# Substitutions in a minibinder against a DUF5655 domain-containing protein

The target was a DUF5655 domain-containing protein from Micrococcales.

Target sequence: MTDEQRAWTVDDHLRDADPAHVELWRQVVALVEACGPVEVHAHKTTVTFAGTRRGFAGARPTRHGVDGFLDLQREVGPDPRIVHVSPYTKRLFVHRFRITSAADLDDEFAGWVREAYAVGAGAHLS

Starting binder sequence: SVDYSNWSAEELREEIEELEEAIEELDRESNEAQEAYGDFMFGENGDDKEIEEFLRSAADKIDDQLAELFKELEGAEDQLRRLEQ

Backbone model:
Amino acid sequence: MTDEQRAWTVDDHLRDADPAHVELWRQVVALVEACGPVEVHAHKTTVTFAGTRRGFAGARPTRHGVDGFLDLQREVGPDPRIVHVSPYTKRLFVHRFRITSAADLDDEFAGWVREAYAVGAGAHLS
Amino acid sequence: SVDYSNWSAEELREEIEELEEAIEELDRESNEAQEAYGDFMFGENGDDKEIEEFLRSAADKIDDQLAELFKELEGAEDQLRRLEQ
């Protein structure tokens, strides 16, 4: 690991954030980790989650709550938690989300996380 | 895609190794493209449609190449499994 890769840490995103939003972020991470093994990577802009083949999601606490993204094989919504959907490749759409309360982390959201986890394992390639 | 039905087990093993190496290289390129897109999306110029299209096009090309190699790998693995059962 290069010094540049170790310049950013998860704590860089958490230490100055609202504790309630950090707790919400931890709940998002718990949904991600519930899908199976993941690698957690800290970047300048956010914290990302990778499966066996590629990254599939990211999340960070912000003043609004938790902002993040999910790489999905379809467009979901409309839904107030989905701020924007960007076509990325023929097989993938990047969904930017904003979570403002624990109620937003329902079974439907967990299902989207599981779909993104499958992309992390390469489901979009078959 | 490649028709592996007349390939020997030895040929299939060599092909699988070559496909796995090519897939590893394209996986690295895909991750680099993904990081570049993330930097763009969350950066100051995240609304520039020309930059977005350039990054998307590069990622899409790599994604198509990966999908084809993965399909070929599955085909070779399936044929090898049939020969060895």
């Amino acid at each position: 690991m290069t010094d540049e890769q170790r310049a950013w840490t998860v704590d860089d995103h958490l230490r100055d954030a609202d504790p309630a939003h950090v707790e919400l972020w931890r709940q998002v991470v718990a949904l991600v980790e519930a899908c199976g093994p993941v690698e957690v990577h800290a970047h300048k802009t956010t914290v990302t989650f990778a499966g066996t083949r590629r990254g599939f999601a990211g999340a960070r606490p912000t003043r609004h709550g938790v902002d993040g993204f999910l790489d999905l094989q379809r467009e979901v919504g409309p839904d107030p938690r989905i701020v924007h959907v960007s076509p990325y490749t023929k097989r993938l759409f990047v969904h930017r989300f904003r979570i403002t309360s624990a109620a937003d982390l329902d079974d439907e959201f967990a299902g989207w996380v599981r779909e993104a986890y499958a992309v992390g394992a390469g489901a979009h390639l078959s | 895609s490649v028709d592996y039905s007349n390939w020997s087990a030895e040929e299939l093993r060599e092909e699988i190794e070559e496909l796995e190496e090519a897939i590893e290289e394209l996986d690295r390129e895909s991750n680099e493209a993904q990081e570049a897109y993330g930097d763009f999306m969350f950066g100051e110029n995240g609304d520039d449609k020309e930059i977005e299209e350039f990054l998307r096009s590069a990622a899409d090309k790599i994604d198509d190449q990966l999908a084809e190699l993965f399909k070929e790998l599955e085909g070779a693995e399936d044929q090898l499994r049939r020969l060895e059962q």

All structures and binding outcomes described here were computed, and none was measured.

## Step 1: Gly38Ile

Gly38, in the binder's first helix, had no stable contact with the target. Its replacement by isoleucine was favored by the calculation, and the variant became the incumbent. Ile38 lay against Phe69 on a target strand, probably covering a nonpolar surface that glycine, having no side chain, could not reach.

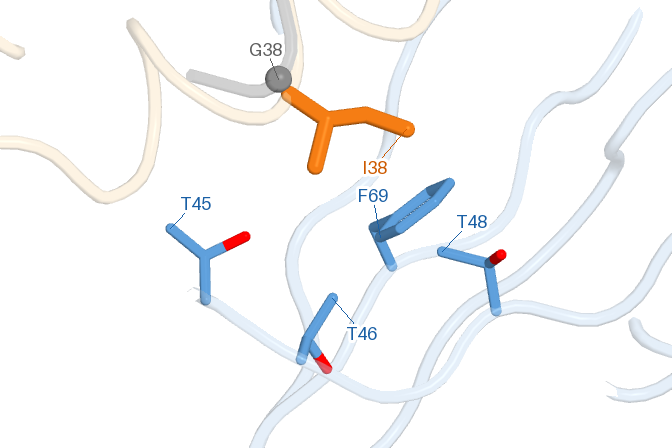
Gly38Ile, with the old residue in gray, the new side chain in orange, and target Thr45, Thr46, Thr48 and Phe69 in blue. The close-ups each come from a single predicted structure, whose polar contacts are dashed; the discussion ignores those that don't recur across predictions.

## Step 2: Asp39Tyr + Met41Lys

In the binder's first helix, Asp39 only grazed target Thr45, whereas Met41 rested on target Phe69, Val94 and Arg96. The paired substitution was predicted to be deleterious and was discarded. Tyr39 settled against Thr45, but Lys41 gave up the methionine's packing and merely brushed target Ser86 and Arg96. A positive charge probably suited this hydrophobic patch beside an arginine poorly, although neither substitution was tested alone.

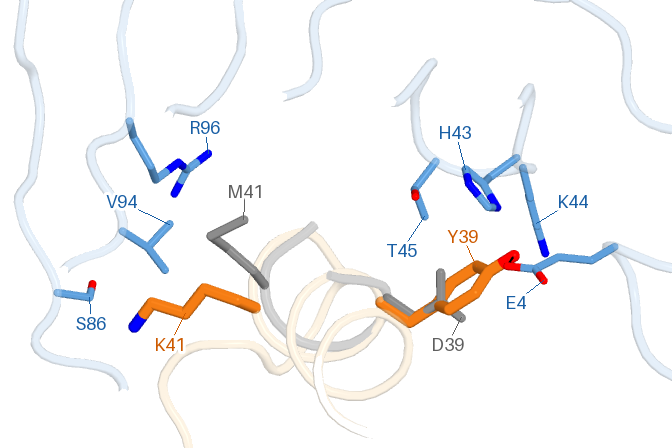
Asp39Tyr + Met41Lys, with target Thr45, Ser86, Val94 and Arg96.

## Step 3: Glu35Ser + Asp64Gln

Binder Glu35, in the first helix, touched target His43, and Asp64, in the second, formed salt bridges with target loop residues Lys90 and Arg91. The calculation disfavored the pair, leaving the incumbent in place. Both new side chains made only marginal contact, and binder Asp63 also lost its bridge to Arg91. Poorer charge pairing with this basic loop was a likely cause.

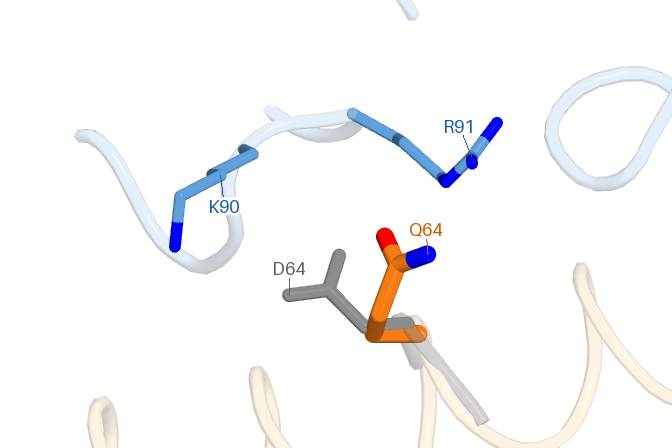
Asp64Gln beside target Lys90 and Arg91.

## Step 4: Gln34His + Glu35Gln

Gln34 of the binder's first helix made hydrogen bonds to target Gly55, Asp71 and Tyr88, while its neighbor Glu35 lay against target His43. Together, the substitutions were expected to enhance affinity, and both were carried forward. His34 kept the bonds to Asp71 and, through its backbone, Tyr88, and nestled among target Gly55, Phe69, Asp71 and Tyr88. Gln35 added a hydrogen bond to His43. A ring able both to pack and to hydrogen-bond plausibly suited the mixed aromatic and polar site, but the two contributions were not separated.

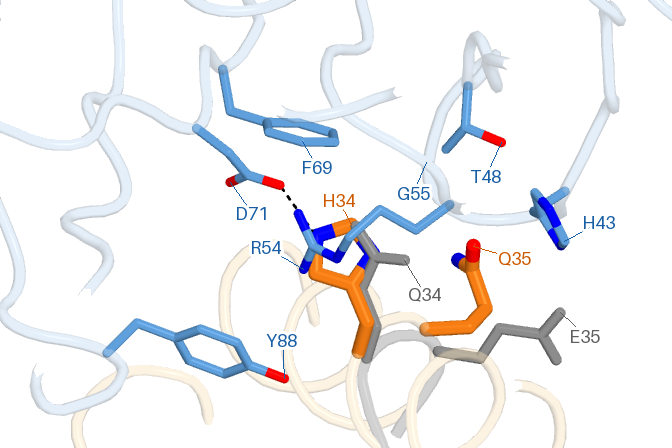
Gln34His + Glu35Gln among target His43, Gly55, Phe69, Asp71 and Tyr88.

## Step 5: Asp63Glu

From the binder's second helix, Asp63 made a hydrogen bond to target Thr89 and a salt bridge to target Arg91. Lengthening it to glutamate was predicted to be neutral, so the incumbent stood. Glu63 preserved both interactions and added packing against target Arg91 and His124. Either acid apparently supplied the carboxylate that this site preferred.

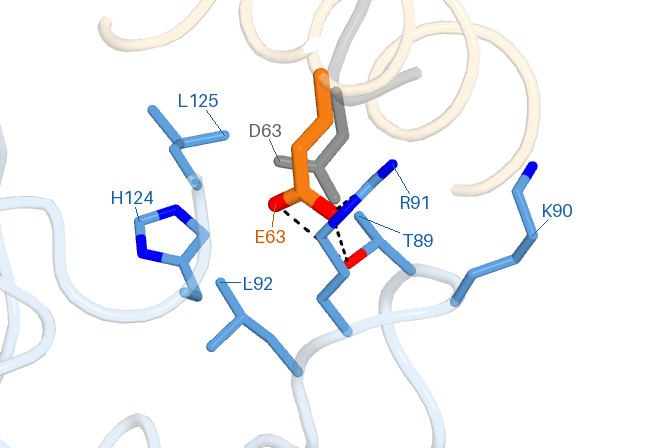
Asp63Glu, with target Thr89, Arg91 and His124.

## Step 6: Gln35Glu + Asp60Ser + Phe70Tyr

Binder Gln35 was hydrogen-bonded to target His43. In the binder's second helix, Asp60 touched target Thr89 and engaged both the backbone and the charge of target Lys90, while Phe70 lay on target Arg53 and Leu125. This combination was expected to reduce affinity and was dropped. Tyr70 gained a hydrogen bond to Arg53, but Glu35 lost the one to His43, and Ser60 scarcely reached the target. The losses, perhaps chiefly at Lys90, seemed to outweigh the gain.

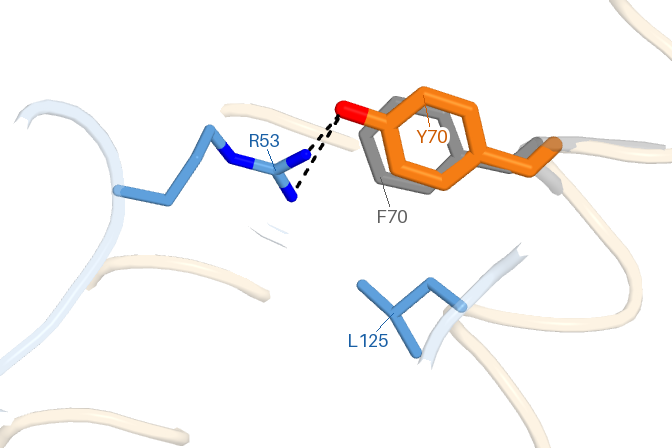
Phe70Tyr beside target Arg53 and Leu125.

## Step 7: Asp63Glu + Leu66Trp

Along the binder's second helix, Asp63 engaged target Thr89 and Arg91, and Leu66 met target Leu125. The double substitution was disfavored by the calculation and was not retained. Glu63 behaved as before, while Trp66 extended to target Arg53 and Arg54, and binder Asp27 ceased packing against Arg53. Because Asp63Glu alone had been neutral, the bulky indole was the likelier cause, possibly through crowding of the arginine-bearing loop.

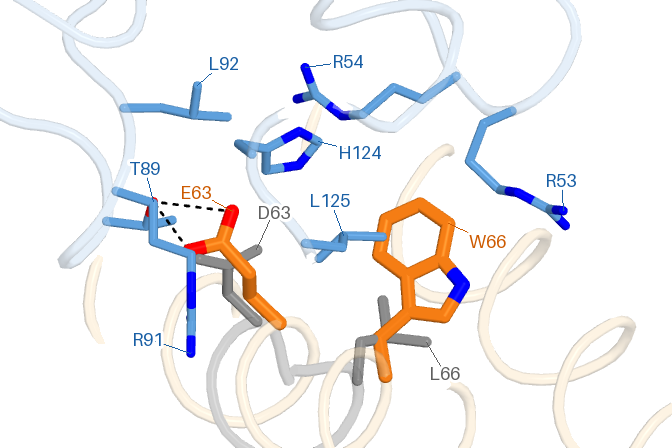
Asp63Glu + Leu66Trp, with target Arg53, Arg54, Thr89, Arg91 and Leu125.

## Step 8: Gln35Phe + Leu66Ile

Binder Gln35 shared a hydrogen bond with target His43, and binder Leu66 contacted target Leu125. Replacing both was predicted to be deleterious, and the incumbent was kept. Each new residue packed against the same partner, but the hydrogen bond disappeared, as did packing by binder Asp27 and Asp39. The large ring or the β-branched isoleucine may have fitted less comfortably, though the contacts did not show which.

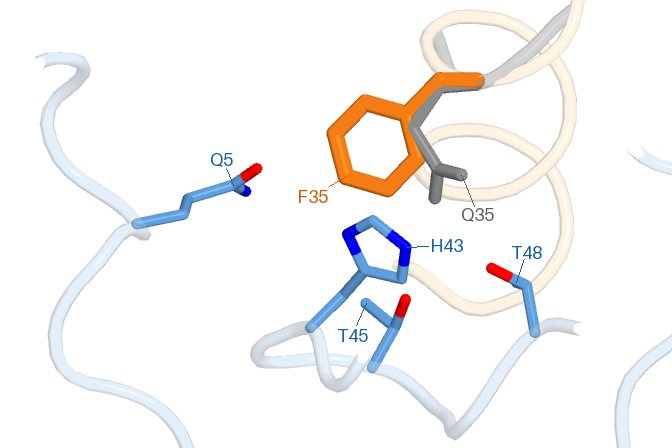
Gln35Phe near target His43, Thr45 and Thr48.

## Step 9: Asn31Ser + Asp63Gly

Asn31, in the binder's first helix, hydrogen-bonded to the target backbone at Arg53 and Gly55, while binder Asp63 held target Thr89 and Arg91. Shortening both side chains was expected to reduce affinity, and neither substitution was adopted. Ser31 and Gly63 retained only glancing contacts. Polar links to two target loops were thus removed at once, a plausible explanation, and glycine may also have destabilized the second helix.

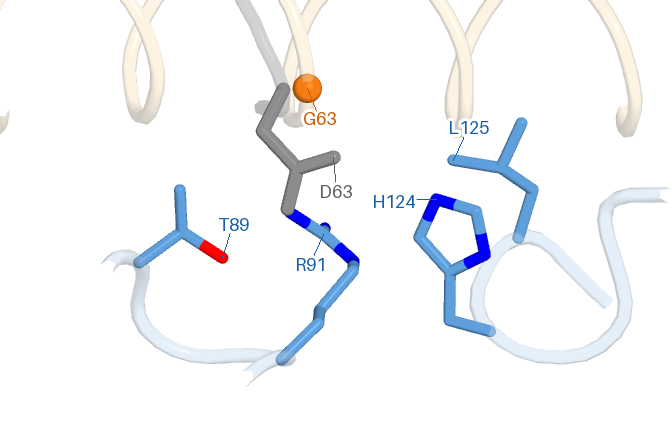
Asp63Gly, with target Thr89, Arg91, His124 and Leu125.

## Step 10: Gln35Asn

Binder Gln35, which packed and hydrogen-bonded with target His43, was shortened by one methylene group. The calculation neither favored nor disfavored this, and glutamine remained. Asn35 hardly reached His43, suggesting that the interaction had contributed little.

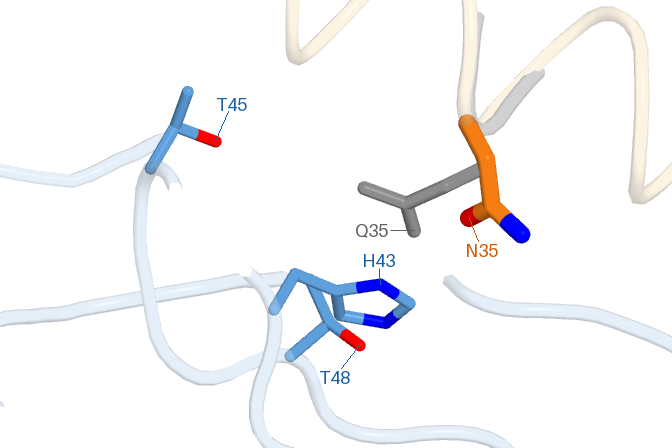
Gln35Asn alongside target His43, Thr45 and Thr48.

## Step 11: Arg56Thr + Asp60Gln + Asp63Glu

In the binder's second helix, Arg56 bonded to the backbone of target Pro87 and leaned on target Tyr88, while Asp60 and Asp63 paired with target Lys90 and Arg91, respectively. The triple substitution was predicted to be neutral and was not carried forward. Thr56 kept only the Tyr88 contact, Gln60 kept the backbone bond to Lys90 without the salt bridge, and Glu63 again reached target His124. The lost interactions were presumably dispensable or offset by gains, which included a hydrogen bond from binder Tyr37 to target Ser86.

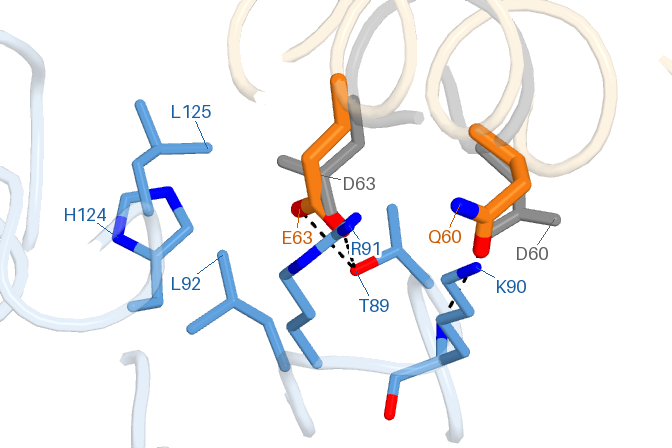
Asp60Gln + Asp63Glu, with target Thr89, Lys90, Arg91 and His124.

## Step 12: Glu52Lys + Asp64Ala

Glu52, in the binder's second helix, lightly touched target Ser86, and binder Asp64 bridged target Lys90 and Arg91. The calculation disfavored this variant, which was set aside. Lys52 stayed peripheral, Ala64 could form no salt bridges, and binder Asp63 and Arg56 lost their bonds to target Arg91 and Pro87, respectively. The parallel with step 3 pointed to a need for an acid at position 64, although that position was never changed alone.

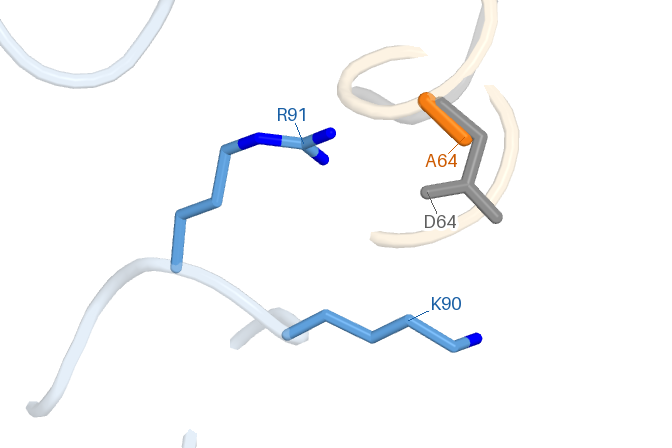
Asp64Ala beside target Lys90 and Arg91.

## Step 13: Tyr37Trp + Arg56Val + Asp60Gln

Tyr37 of the binder's first helix rested on target strand residues Tyr88 and Val94. Binder Arg56 contacted target Pro87 and Tyr88, and binder Asp60 contacted target Thr89 and Lys90. Changing all three was predicted to be strongly deleterious, so the incumbent stood. Trp37 added contact with target Ser86, but Val56 was nearly disengaged, Gln60 lacked the salt bridge, and binder Met41 and Phe42 lost their packing against target Val94 and Gly68, respectively. Since Gln60 had been tolerated in step 11, an oversized ring at position 37 or the valine at 56 seemed more likely to be responsible.

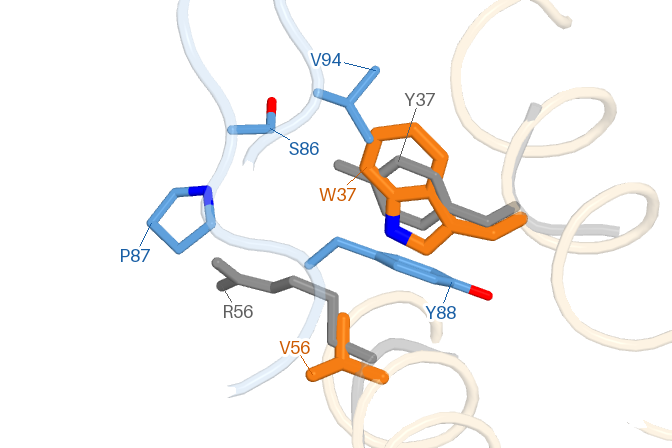
Tyr37Trp + Arg56Val, with target Ser86, Pro87, Tyr88 and Val94.

## Step 14: Tyr37Met

Binder Tyr37, spanning target Tyr88 and Val94, was next replaced on its own. Methionine was expected to reduce affinity, and tyrosine was retained. Met37 still met Tyr88 but no longer packed against Val94. A slender, flexible chain probably covered these strands less well than a flat ring.

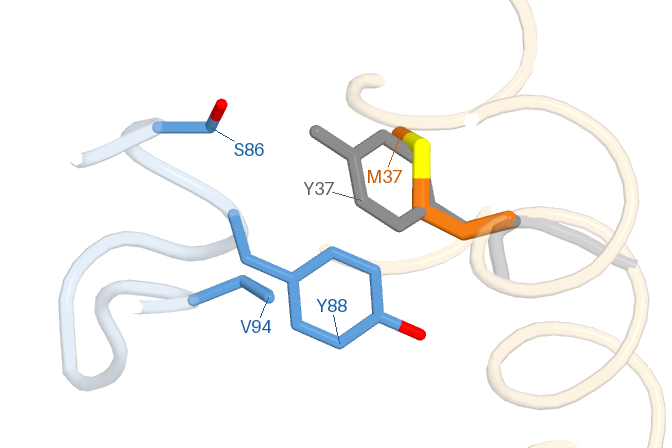
Tyr37Met near target Ser86, Tyr88 and Val94.

## Step 15: Gln35Leu

Leucine took the place of binder Gln35, the hydrogen-bonding partner of target His43. Affinity was expected to remain about the same, and the incumbent was unchanged. Leu35 lay against His43 without bonding to it, again suggesting that the hydrogen bond was expendable.

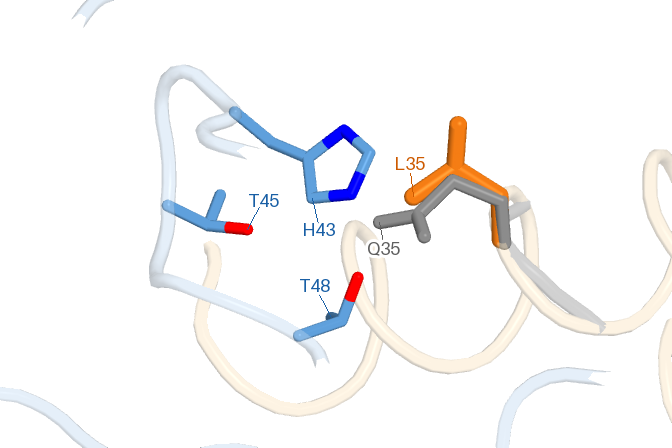
Gln35Leu, with target His43, Thr45 and Thr48.

## Step 16: Phe42Ala + Asp63Val + Leu66Met

Phe42, in the binder's first helix, sat among target Thr45, Gly68, Phe69 and Arg96. Binder Asp63 engaged target Thr89 and Arg91, and binder Leu66 touched target Leu125. The calculation strongly disfavored the combination, and it was discarded. Ala42 reached only Thr45, and neighboring Met41 came away from target Val94 and Arg96. Val63 lost both the hydrogen bond and the salt bridge, whereas Met66 kept its contact. Simultaneous damage to hydrophobic packing and charge pairing probably explained the size of the effect.

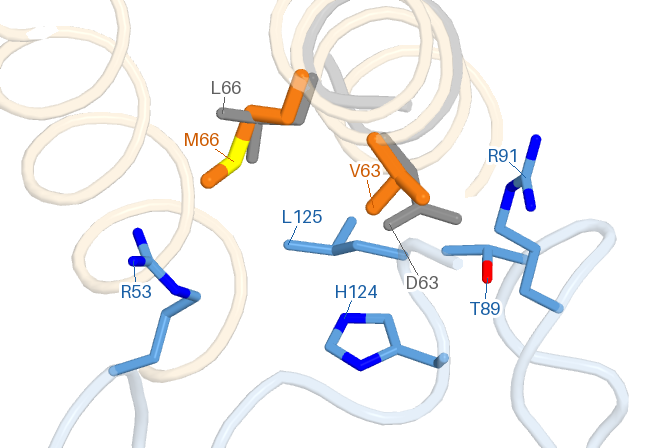
Asp63Val + Leu66Met, with target Arg53, Thr89, Arg91 and Leu125.

## Step 17: Ala59Met

Ala59, in the binder's second helix, placed its methyl group against target Tyr88. Enlarging it to methionine was predicted to be deleterious, and alanine stayed. Met59 also reached target Thr89, but hydrogen bonds from binder His34 to Tyr88 and from binder Asp63 to Thr89 were lost. Although new contacts appeared elsewhere, the longer side chain seemed to disturb a close fit.

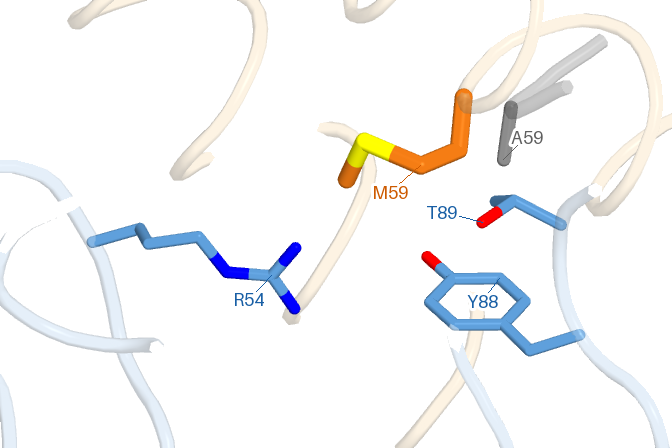
Ala59Met among target Arg54, Tyr88 and Thr89.

## Step 18: Ile23Met + Arg56Thr + Asp63Glu

Ile23, in the binder's first helix, only skimmed target Arg53. Binder Arg56 contacted target Pro87 and Tyr88, and binder Asp63 held target Thr89 and Arg91. This set was predicted to be beneficial and became the incumbent. Met23 remained marginal, Thr56 kept the Tyr88 contact, and Glu63 added packing against Arg91 and target His124, while binder Phe70 exchanged target Arg53 for Ser126. The variant differed from the neutral one of step 11 only in carrying Met23 and keeping Asp60, with its salt bridge to target Lys90. Either could have mattered, and the contacts did not fully explain the gain.

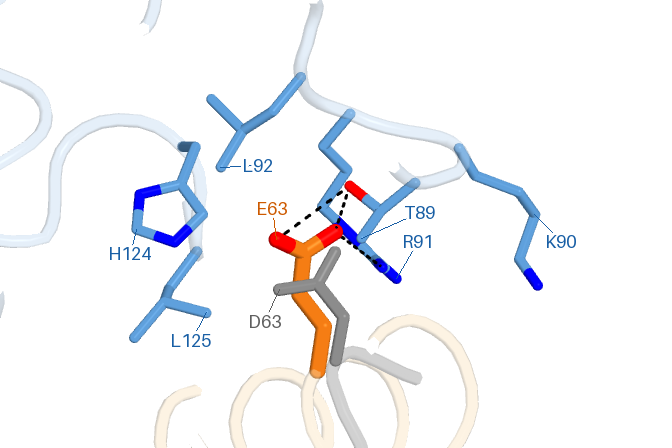
Asp63Glu alongside target Thr89, Lys90, Arg91 and His124.

## Ile23Met + Gln34His + Glu35Gln + Gly38Ile + Arg56Thr + Asp63Glu

The best design overall combined the substitutions of steps 1, 4 and 18. It was strongly favored over the starting binder by the calculation, and its interface was predicted with confidence.

Final binder sequence: SVDYSNWSAEELREEIEELEEAMEELDRESNEAHQAYIDFMFGENGDDKEIEEFLTSAADKIEDQLAELFKELEGAEDQLRRLEQ

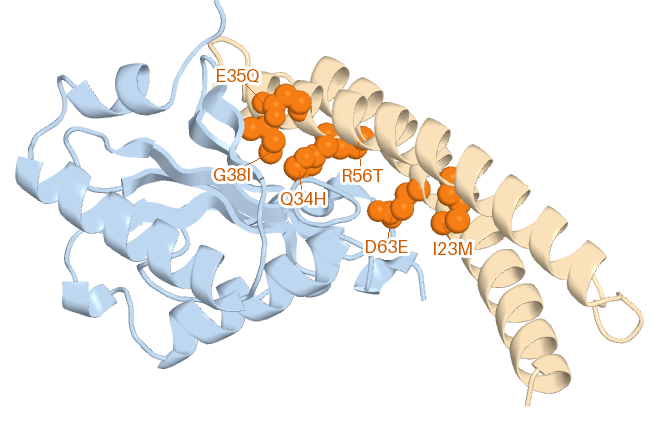
The final complex, with the target in pale blue, the binder in pale orange, and side chains that differ from the start as orange spheres.

On the binder's first helix, the predictions favored a hydrophobic face of Tyr37, Ile38, Met41 and Phe42 over target Phe69, Tyr88 and Val94. Filling position 38 was the only gain traced to a single substitution. Beside this face, the preferred designs carried binder His34, bonded to target Asp71, and binder Asn31, bonded to the target backbone. Binder position 35 was more permissive, accepting glutamine, asparagine or leucine.

On the second helix, the predictions favored acids at binder positions 60, 63 and 64, facing target Thr89, Lys90 and Arg91, although glutamine at 60 was tolerated in one combination. They also favored a small residue at binder position 59, accepted threonine or arginine at 56, and retained binder Leu66 and Phe70 against target Leu125.

Methionine at binder position 37 or 59 was disfavored on its own. Evidence from combinations also argued against lysine at 41, alanine at 42, tryptophan at 37 or 66, and removal of the negative charge at 63 or 64. Larger side chains often added contacts without improving predicted affinity, particularly where neighboring interactions were lost.